# Fitting a minibinder to a phospholipase C/D domain-containing protein

A lone cysteine sits on a helix in this binding site, with leucines, isoleucines and aromatic side chains lining the surrounding surface. The target is a phospholipase C/D domain-containing protein from Peptoniphilaceae, possibly just one domain of it, and the binder is an 87-residue minibinder with three helices.

Target sequence: MIRHYKDESIKYISKEIVLLIHLFRYSKLEDLTKIQNNYFSRKIGIISHYLCDYTCYPHAYRKTYMGNMREHMLYESELNRYSATHEFEKLEFEMLKVSNDSNLTSIVEEYIEKIVSEYMYSEPSFSNDLNFGFLLAYKITSFIIEAIHSYNEEMSYQFI

Starting binder sequence: MSDKDKKDKDKDDDKGFSRFMALIAAAIIYEVFKRFAKESSNPPFKKALIKLLDSFIDFMSDLLGMSKDDVKKAAEDILDKASKKKK

The two are predicted to dock like this:
Amino acid sequence: MIRHYKDESIKYISKEIVLLIHLFRYSKLEDLTKIQNNYFSRKIGIISHYLCDYTCYPHAYRKTYMGNMREHMLYESELNRYSATHEFEKLEFEMLKVSNDSNLTSIVEEYIEKIVSEYMYSEPSFSNDLNFGFLLAYKITSFIIEAIHSYNEEMSYQFI
Amino acid sequence: MSDKDKKDKDKDDDKGFSRFMALIAAAIIYEVFKRFAKESSNPPFKKALIKLLDSFIDFMSDLLGMSKDDVKKAAEDILDKASKKKK
Repeated sequence: MIRHYKDESIKYISKEIVLLIHLFRYSKLEDLTKIQNNYFSRKIGIISHYLCDYTCYPHAYRKTYMGNMREHMLYESELNRYSATHEFEKLEFEMLKVSNDSNLTSIVEEYIEKIVSEYMYSEPSFSNDLNFGFLLAYKITSFIIEAIHSYNEEMSYQFI
Repeated sequence: MSDKDKKDKDKDDDKGFSRFMALIAAAIIYEVFKRFAKESSNPPFKKALIKLLDSFIDFMSDLLGMSKDDVKKAAEDILDKASKKKK
């Protein structure tokens, strides 16, 4: 019942993000096996899905799956309809920098919490759900690829 | 709690609450992979990102019950709307 609660989920997802980076930092992305490719693709999809849920009003404010199922489904249906005409606003936020710091999980966790906090202090709206969801997932996904790519580039430049 | 209720809740958690947000996530991953592929001057790395993107689209197609073309089209529509704000 608590698997998708924001507080516990953010720590879990932050660990998964860092684990994904560590698992693939010594692998060239062009040399991935089919099994590794499928694993990476599924994990990044799952991570991004959780991140977008953190800025979805029913999930962020703990409108529980048990007592408000119909209300949650109606909200998501309305949000889906709204999205057809939504014009995304690019929200300004600092970049998460690539690091080999031993406390990277805490850094990622604090970064996600900061964006989710900003979302929760904003006015509730479909527009904010979409804009903050785009912001959070874009920043984290870019960070994952940049972190892995930096290792691959560094290794490639050693010998020419 | 019946076996049916347990089954339905597990499936609903994957589909009902997150289907739309999964499309948003798909669009974002599509953009990120395309951006890194465009900006890279490393042909093997560009090819790898395209393969990862294709695998991701297959995964989302399966998860969402949509064709691969429909997933791509939905992602591109979202991204077109997002890019218009730059200018």

All structures and binding effects described here are computed, and none is measured. Each candidate is made from and compared with the template, the best design up to that point. Mutations always refer to the binder.

## 1. I24Y

Ile24, on the binder's first helix, only grazes the target's Cys52 and Leu130. Tyrosine here is predicted to improve binding, and the candidate becomes the template. The ring packs against target residues Cys52, Phe88 and Leu130, and the tyrosine hydrogen-bonds to the backbone of Leu130 and Phe134. It probably fills space that isoleucine leaves empty.

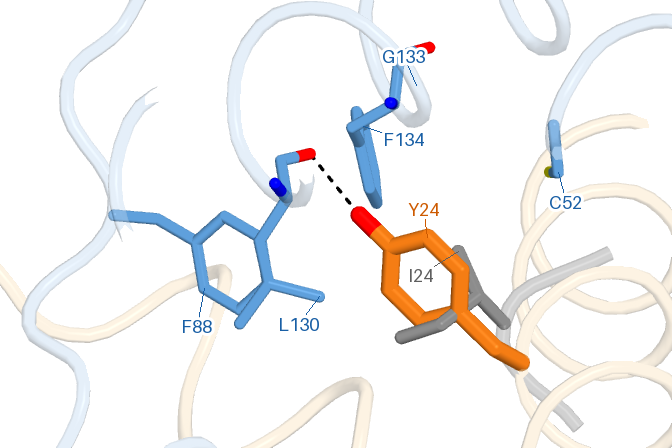
I24Y is shown near the target's Cys52, Phe88, Leu130 and Phe134, with the old side chain gray, the new one orange and target residues blue. Each close-up shows one of several predicted models, with close polar atoms joined by dashes; only those that persist from model to model count as bonds in the text.

## 2. V32Y + R35N

On the first helix, Val32 rests against the target's Tyr138, Thr141 and Ser142, while Arg35 packs and hydrogen-bonds with Tyr138. The pair of mutations is computed to be unfavorable and is dropped. The new tyrosine also reaches the target's Ile145, but asparagine hardly meets Tyr138, and binder Phe36 loses two contacts. Crowding or the lost arginine could be responsible.

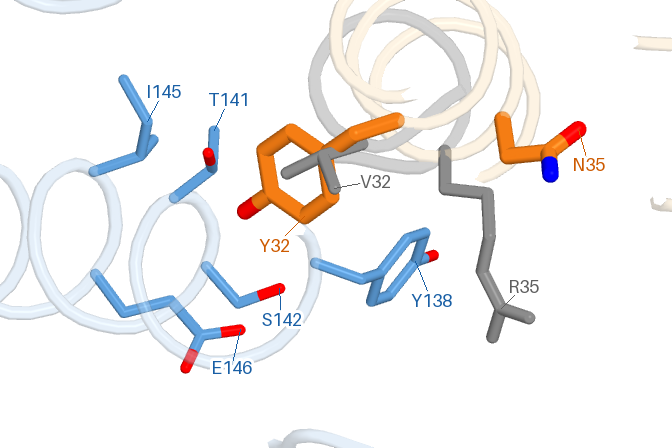
V32Y + R35N is shown with the target's Tyr138, Thr141, Ser142 and Ile145.

## 3. F20A

Phe20, early in the first helix, covers the target's Leu79, Asn80, Ser83 and Leu130. With alanine, predicted binding is weaker, so the template stands. The pose shifts, and the small residue retains only Leu79 and Asn80, adding a backbone hydrogen bond to the latter. That bond apparently cannot replace the ring's buried surface in this template.

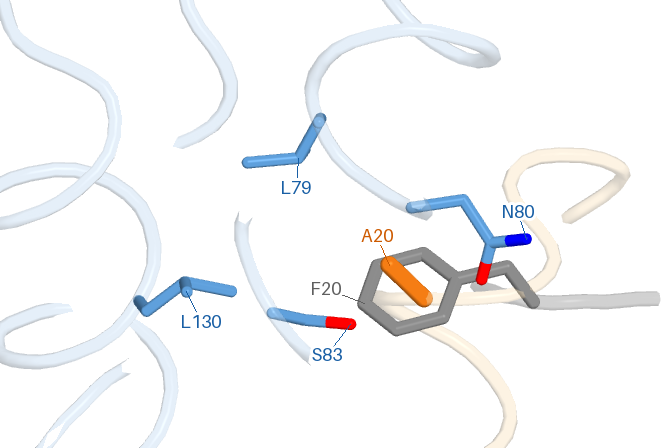
F20A is shown beside the target's Leu79, Asn80, Ser83 and Leu130.

## 4. L49Y

Leu49, on the second helix, touches the target's Ile145. The tyrosine variant is predicted to bind more weakly and is set aside. It reaches no new partner, while binder Phe45 trades the target's Leu29 for Glu30 and two first-helix contacts disappear. The larger ring may disturb its neighbors.

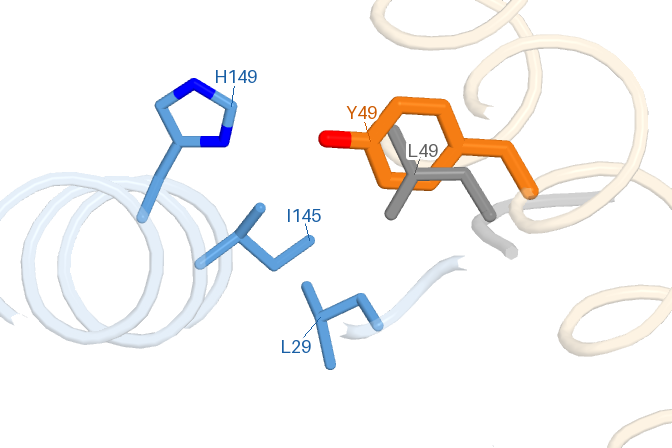
L49Y is shown with the target's Leu29, Ile145 and His149.

## 5. F36E

Phe36, on the first helix, lies across the target's Ser142, Ile145 and Glu146. Glutamate is predicted to impair binding and is not kept. Only the Ile145 contact survives. Lost nonpolar surface and repulsion from Glu146 are both plausible causes.

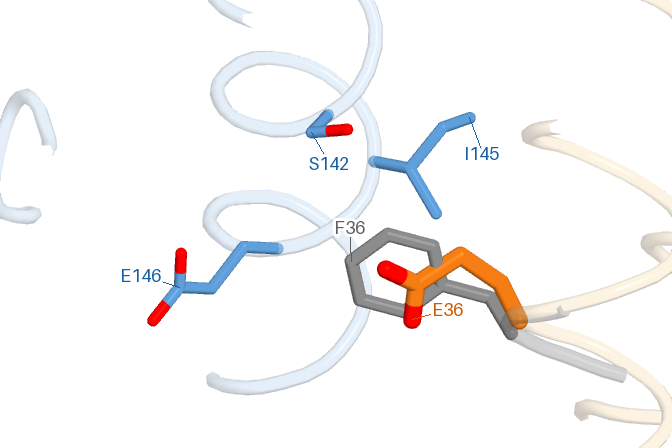
F36E is shown beside the target's Ser142, Ile145 and Glu146.

## 6. A82Y

Ala82, on the third helix, touches the target's Phe88. Tyrosine leaves predicted binding essentially unchanged, and the template stays. The ring meets both Phe88 and Phe134 of the target, but this added aromatic contact brings no evident benefit here.

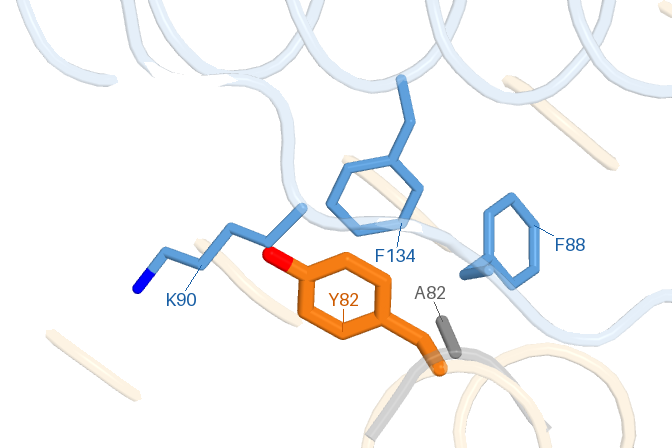
A82Y is shown with the target's Phe88, Lys90 and Phe134.

## 7. F33D + F59Y

Phe33, on the first helix, contacts the target's Ile145, and Phe59, on the second, lies against its Arg42. This candidate is computed to be strongly unfavorable and is discarded. No reliable pose emerges, so its contacts cannot be read. Placing a charge beside a nonpolar isoleucine is the likelier problem, though this pair alone cannot show that.

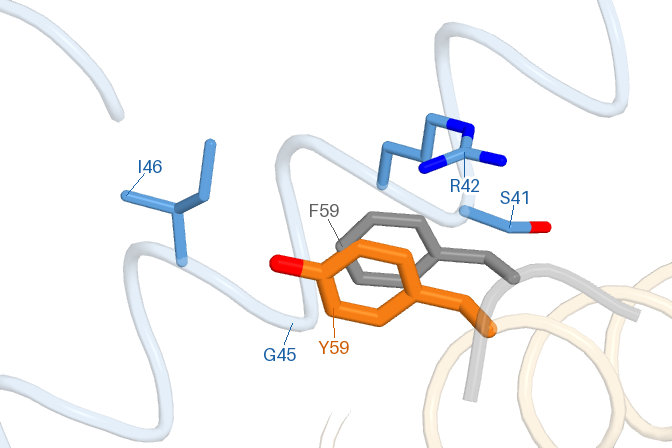
The F59Y mutation is shown with the target's Ser41, Arg42, Gly45 and Ile46.

## 8. I29V

Ile29, midway along the first helix, meets the target's Ile44 and Ser48. The valine variant is predicted to bind much more tightly and becomes the template. Valine keeps Ile44 and gives up Ser48, while binder Lys85 gains the target's Phe88. Removing one carbon may relieve crowding between helices, although the contacts do not explain so large a gain.

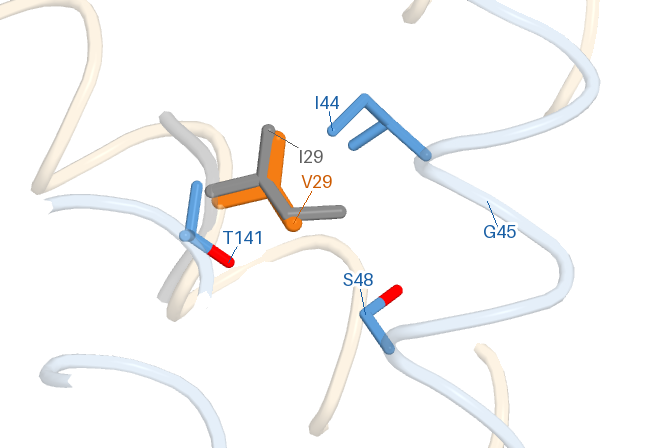
I29V is shown near the target's Ile44, Gly45, Ser48 and Thr141.

## 9. F59Y

Phe59 still lies against the target's Arg42. Changing it alone to tyrosine is computed to be about neutral, and the template is retained. The ring keeps its arginine contact, so the hydroxyl seems tolerated. This points to F33D as the trouble in candidate 7, although the templates differ at position 29.

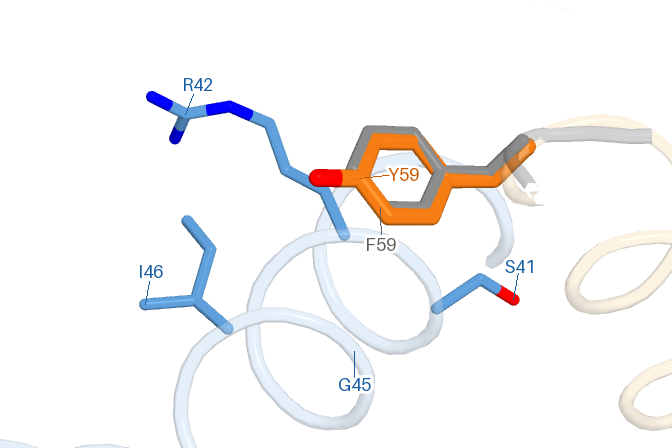
F59Y is shown beside the target's Ser41, Arg42, Gly45 and Ile46.

## 10. V32S

Binder Val32 nestles among the target's Tyr138, Thr141 and Ser142. With serine, predicted binding is far weaker, and valine stays. Serine still touches the first two and hydrogen-bonds to Ser142, but two binder–target hydrogen bonds elsewhere vanish. A hydroxyl pays to shed its water, and one new bond probably cannot offset that cost and the loss of valine's nonpolar bulk.

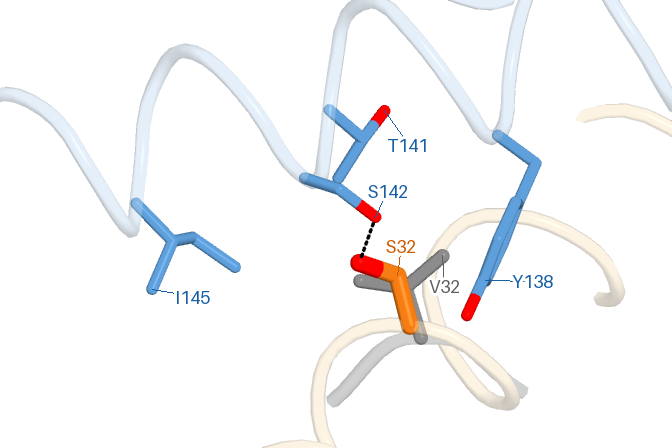
V32S is shown among the target's Tyr138, Thr141, Ser142 and Ile145.

## 11. L49W + F56Y

On the second helix, Leu49 now just brushes the target's Ile145. Phe56 packs against its Ser41, Ile44 and Gly45, with a backbone hydrogen bond to Ser41. Together the mutations are predicted to impair binding, and neither is kept. Tryptophan reaches the target's Leu29, Phe40, Ile145 and His149, hydrogen-bonding to the histidine, while tyrosine loses Gly45. Bulk at position 49 may again disturb the fit, but the two effects cannot be separated.

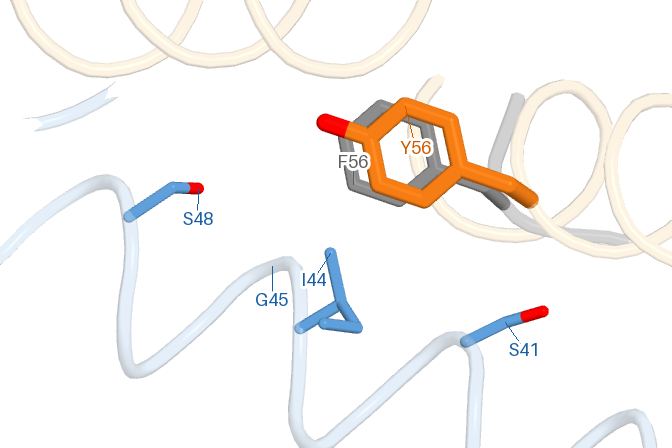
The F56Y mutation is shown with the target's Ser41, Ile44, Gly45 and Ser48.

## 12. I28A + A82Y

Ile28, on the first helix, contacts the target's Phe134, Ala137 and Tyr138, and Ala82, on the third, touches its Phe88. Predicted binding is stronger, and both mutations enter the template.

Alanine keeps all three partners, and tyrosine adds Phe134. The pose shifts: binder Arg19 and Phe20 gain backbone hydrogen bonds to the target's Glu76, while Phe20 leaves its Leu130 and Tyr24 leaves its Cys52. Since A82Y alone was neutral on an earlier template, the smaller residue at 28 may let the helix settle or make room for the tyrosine. I28A is not tested alone.

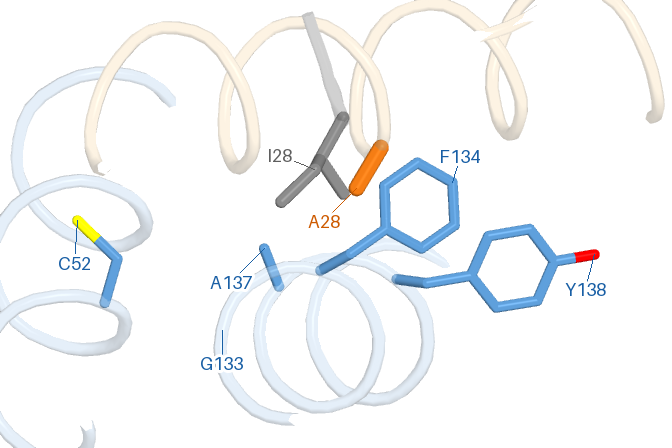
The I28A mutation is shown near the target's Phe134, Ala137 and Tyr138.

## 13. F59L

In the new pose, binder Phe59 spans the target's Arg42, Gly45 and Ile46. Leucine is predicted to impair binding severely and is rejected. It touches only Ser41 and Arg42, and distant hydrogen bonds from binder Ser18 and Arg19 to the target's Glu76 are lost. Given that tyrosine was tolerated, this surface seems to suit a flat ring, which can lie against an arginine and over a glycine.

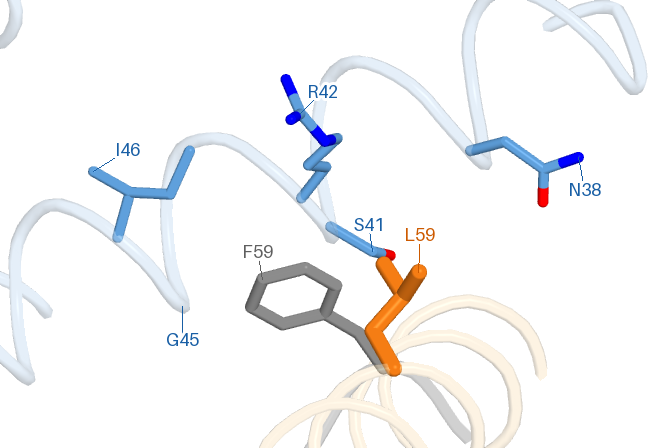
F59L is shown with the target's Ser41, Arg42, Gly45 and Ile46.

## 14. F20A + A22L

On the first helix, Phe20 contacts the target's Leu79, Asn80 and Ser83 and makes a backbone hydrogen bond to Glu76. Ala22 skims the target's Cys52. Predicted binding is about the same, so the template holds. Ala20 keeps Leu79 and Asn80, and Leu22 packs against the target's His49 and Cys52. Either leucine compensates for the missing ring, or the ring matters less in this pose than in candidate 3.

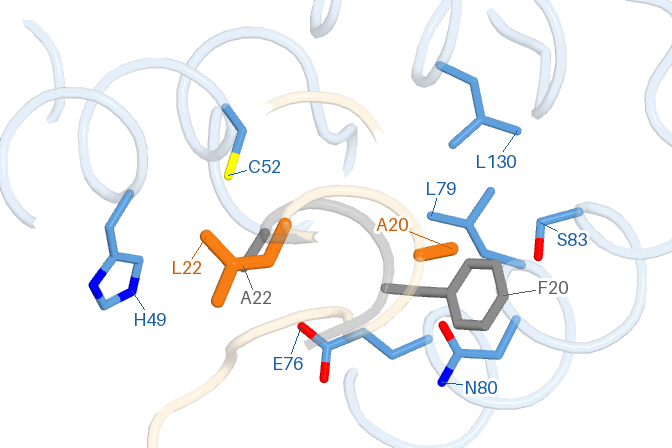
F20A + A22L is shown with the target's His49, Cys52, Leu79 and Asn80.

## 15. Y24R

Binder Tyr24 now packs against the target's His86, Phe88 and Leu130 and hydrogen-bonds to His86. The arginine variant is predicted to bind much more weakly and is dropped. The pose moves, with arginine touching the target's Cys52 and Leu130 and bonding to the Asp129 backbone. A flexible, charged chain is probably a poor substitute for a ring in this largely nonpolar pocket.

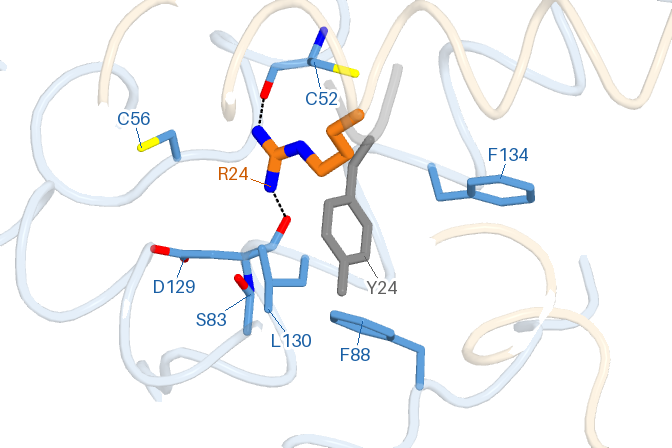
Y24R is shown among the target's Cys52, Phe88, Asp129 and Leu130.

## 16. P44G

Pro44, at the start of the second helix, rests on the target's Glu30. Glycine has no clear effect on predicted binding and is not adopted. The contact nearly disappears, suggesting that it contributes little.

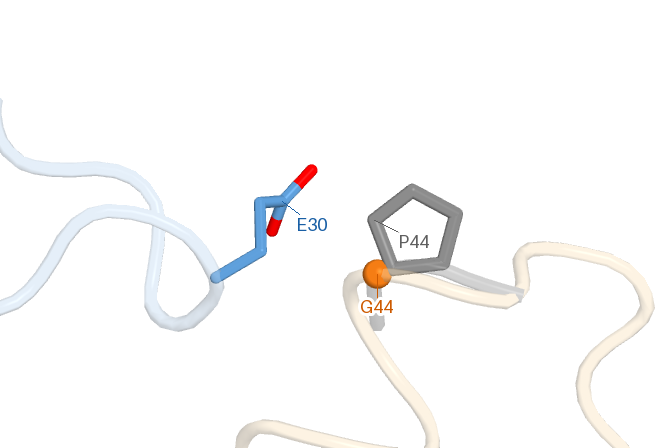
P44G is shown next to the target's Glu30.

## 17. K86M

Lys86, near the end of the third helix, has no consistent partner on the target. Methionine is computed to be roughly neutral, leaving the template in place. It touches the target's Lys90, a loop contact probably too exposed to matter much.

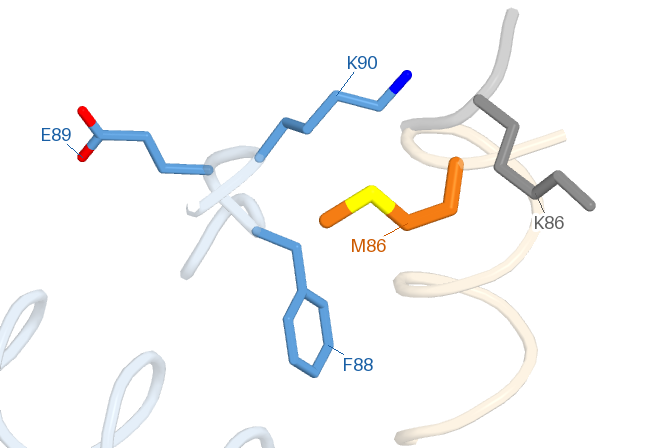
K86M is shown near the target's Phe88, Glu89 and Lys90.

## 18. A22L

Binder Ala22 makes only glancing contact with the target's Cys52. Leucine alone leaves predicted binding much as it was and is not kept. It packs against the target's His49 and Cys52, but binder Phe17 and Ala25 lose those respective partners, so contacts seem merely exchanged. This favors the view that Phe20 simply matters less in candidate 14.

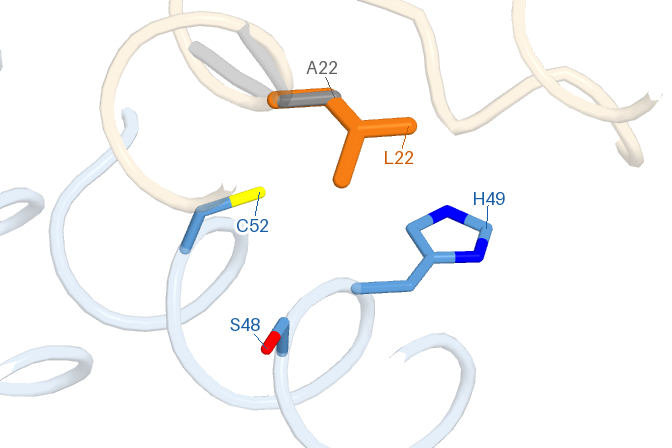
A22L is shown beside the target's Ser48, His49 and Cys52.

## What the target wants

The best design is candidate 12, which carries I24Y + I28A + I29V + A82Y and is predicted to bind far more tightly than the start, with a confidently modelled interface.

Final binder sequence: MSDKDKKDKDKDDDKGFSRFMALYAAAAVYEVFKRFAKESSNPPFKKALIKLLDSFIDFMSDLLGMSKDDVKKAAEDILDKYSKKKK

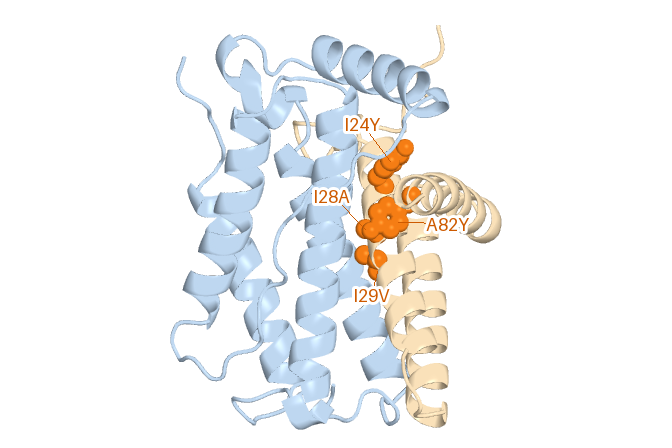
The final complex is shown with the target pale blue, the binder pale orange and side chains that differ from the start as orange spheres.

The predictions favor a first helix with large side chains flanking a compact middle. Binder position 24 suits tyrosine, set against the target's His86, Phe88 and Leu130, and position 36 suits phenylalanine over Ser142, Ile145 and Glu146. Between them, the binder does best with small nonpolar residues: valine at 29 and 32, and alanine at 28, the last supported only together with Tyr82 beside the target's Phe88 and Phe134. Binder Phe33 appears to need its nonpolar character, while the value of Phe20 seems to depend on the pose.

On the second helix, the predictions favor an aromatic ring at binder position 59, against the target's Arg42, and leucine over larger rings at 49. They argue against charge at binder positions 24, 36 and probably 33, against serine at 32, and against leucine at 59. The mutations tried at 22, 44 and 86 make little computed difference. Throughout, how well a side chain fits appears to matter more than how many neighbors it touches.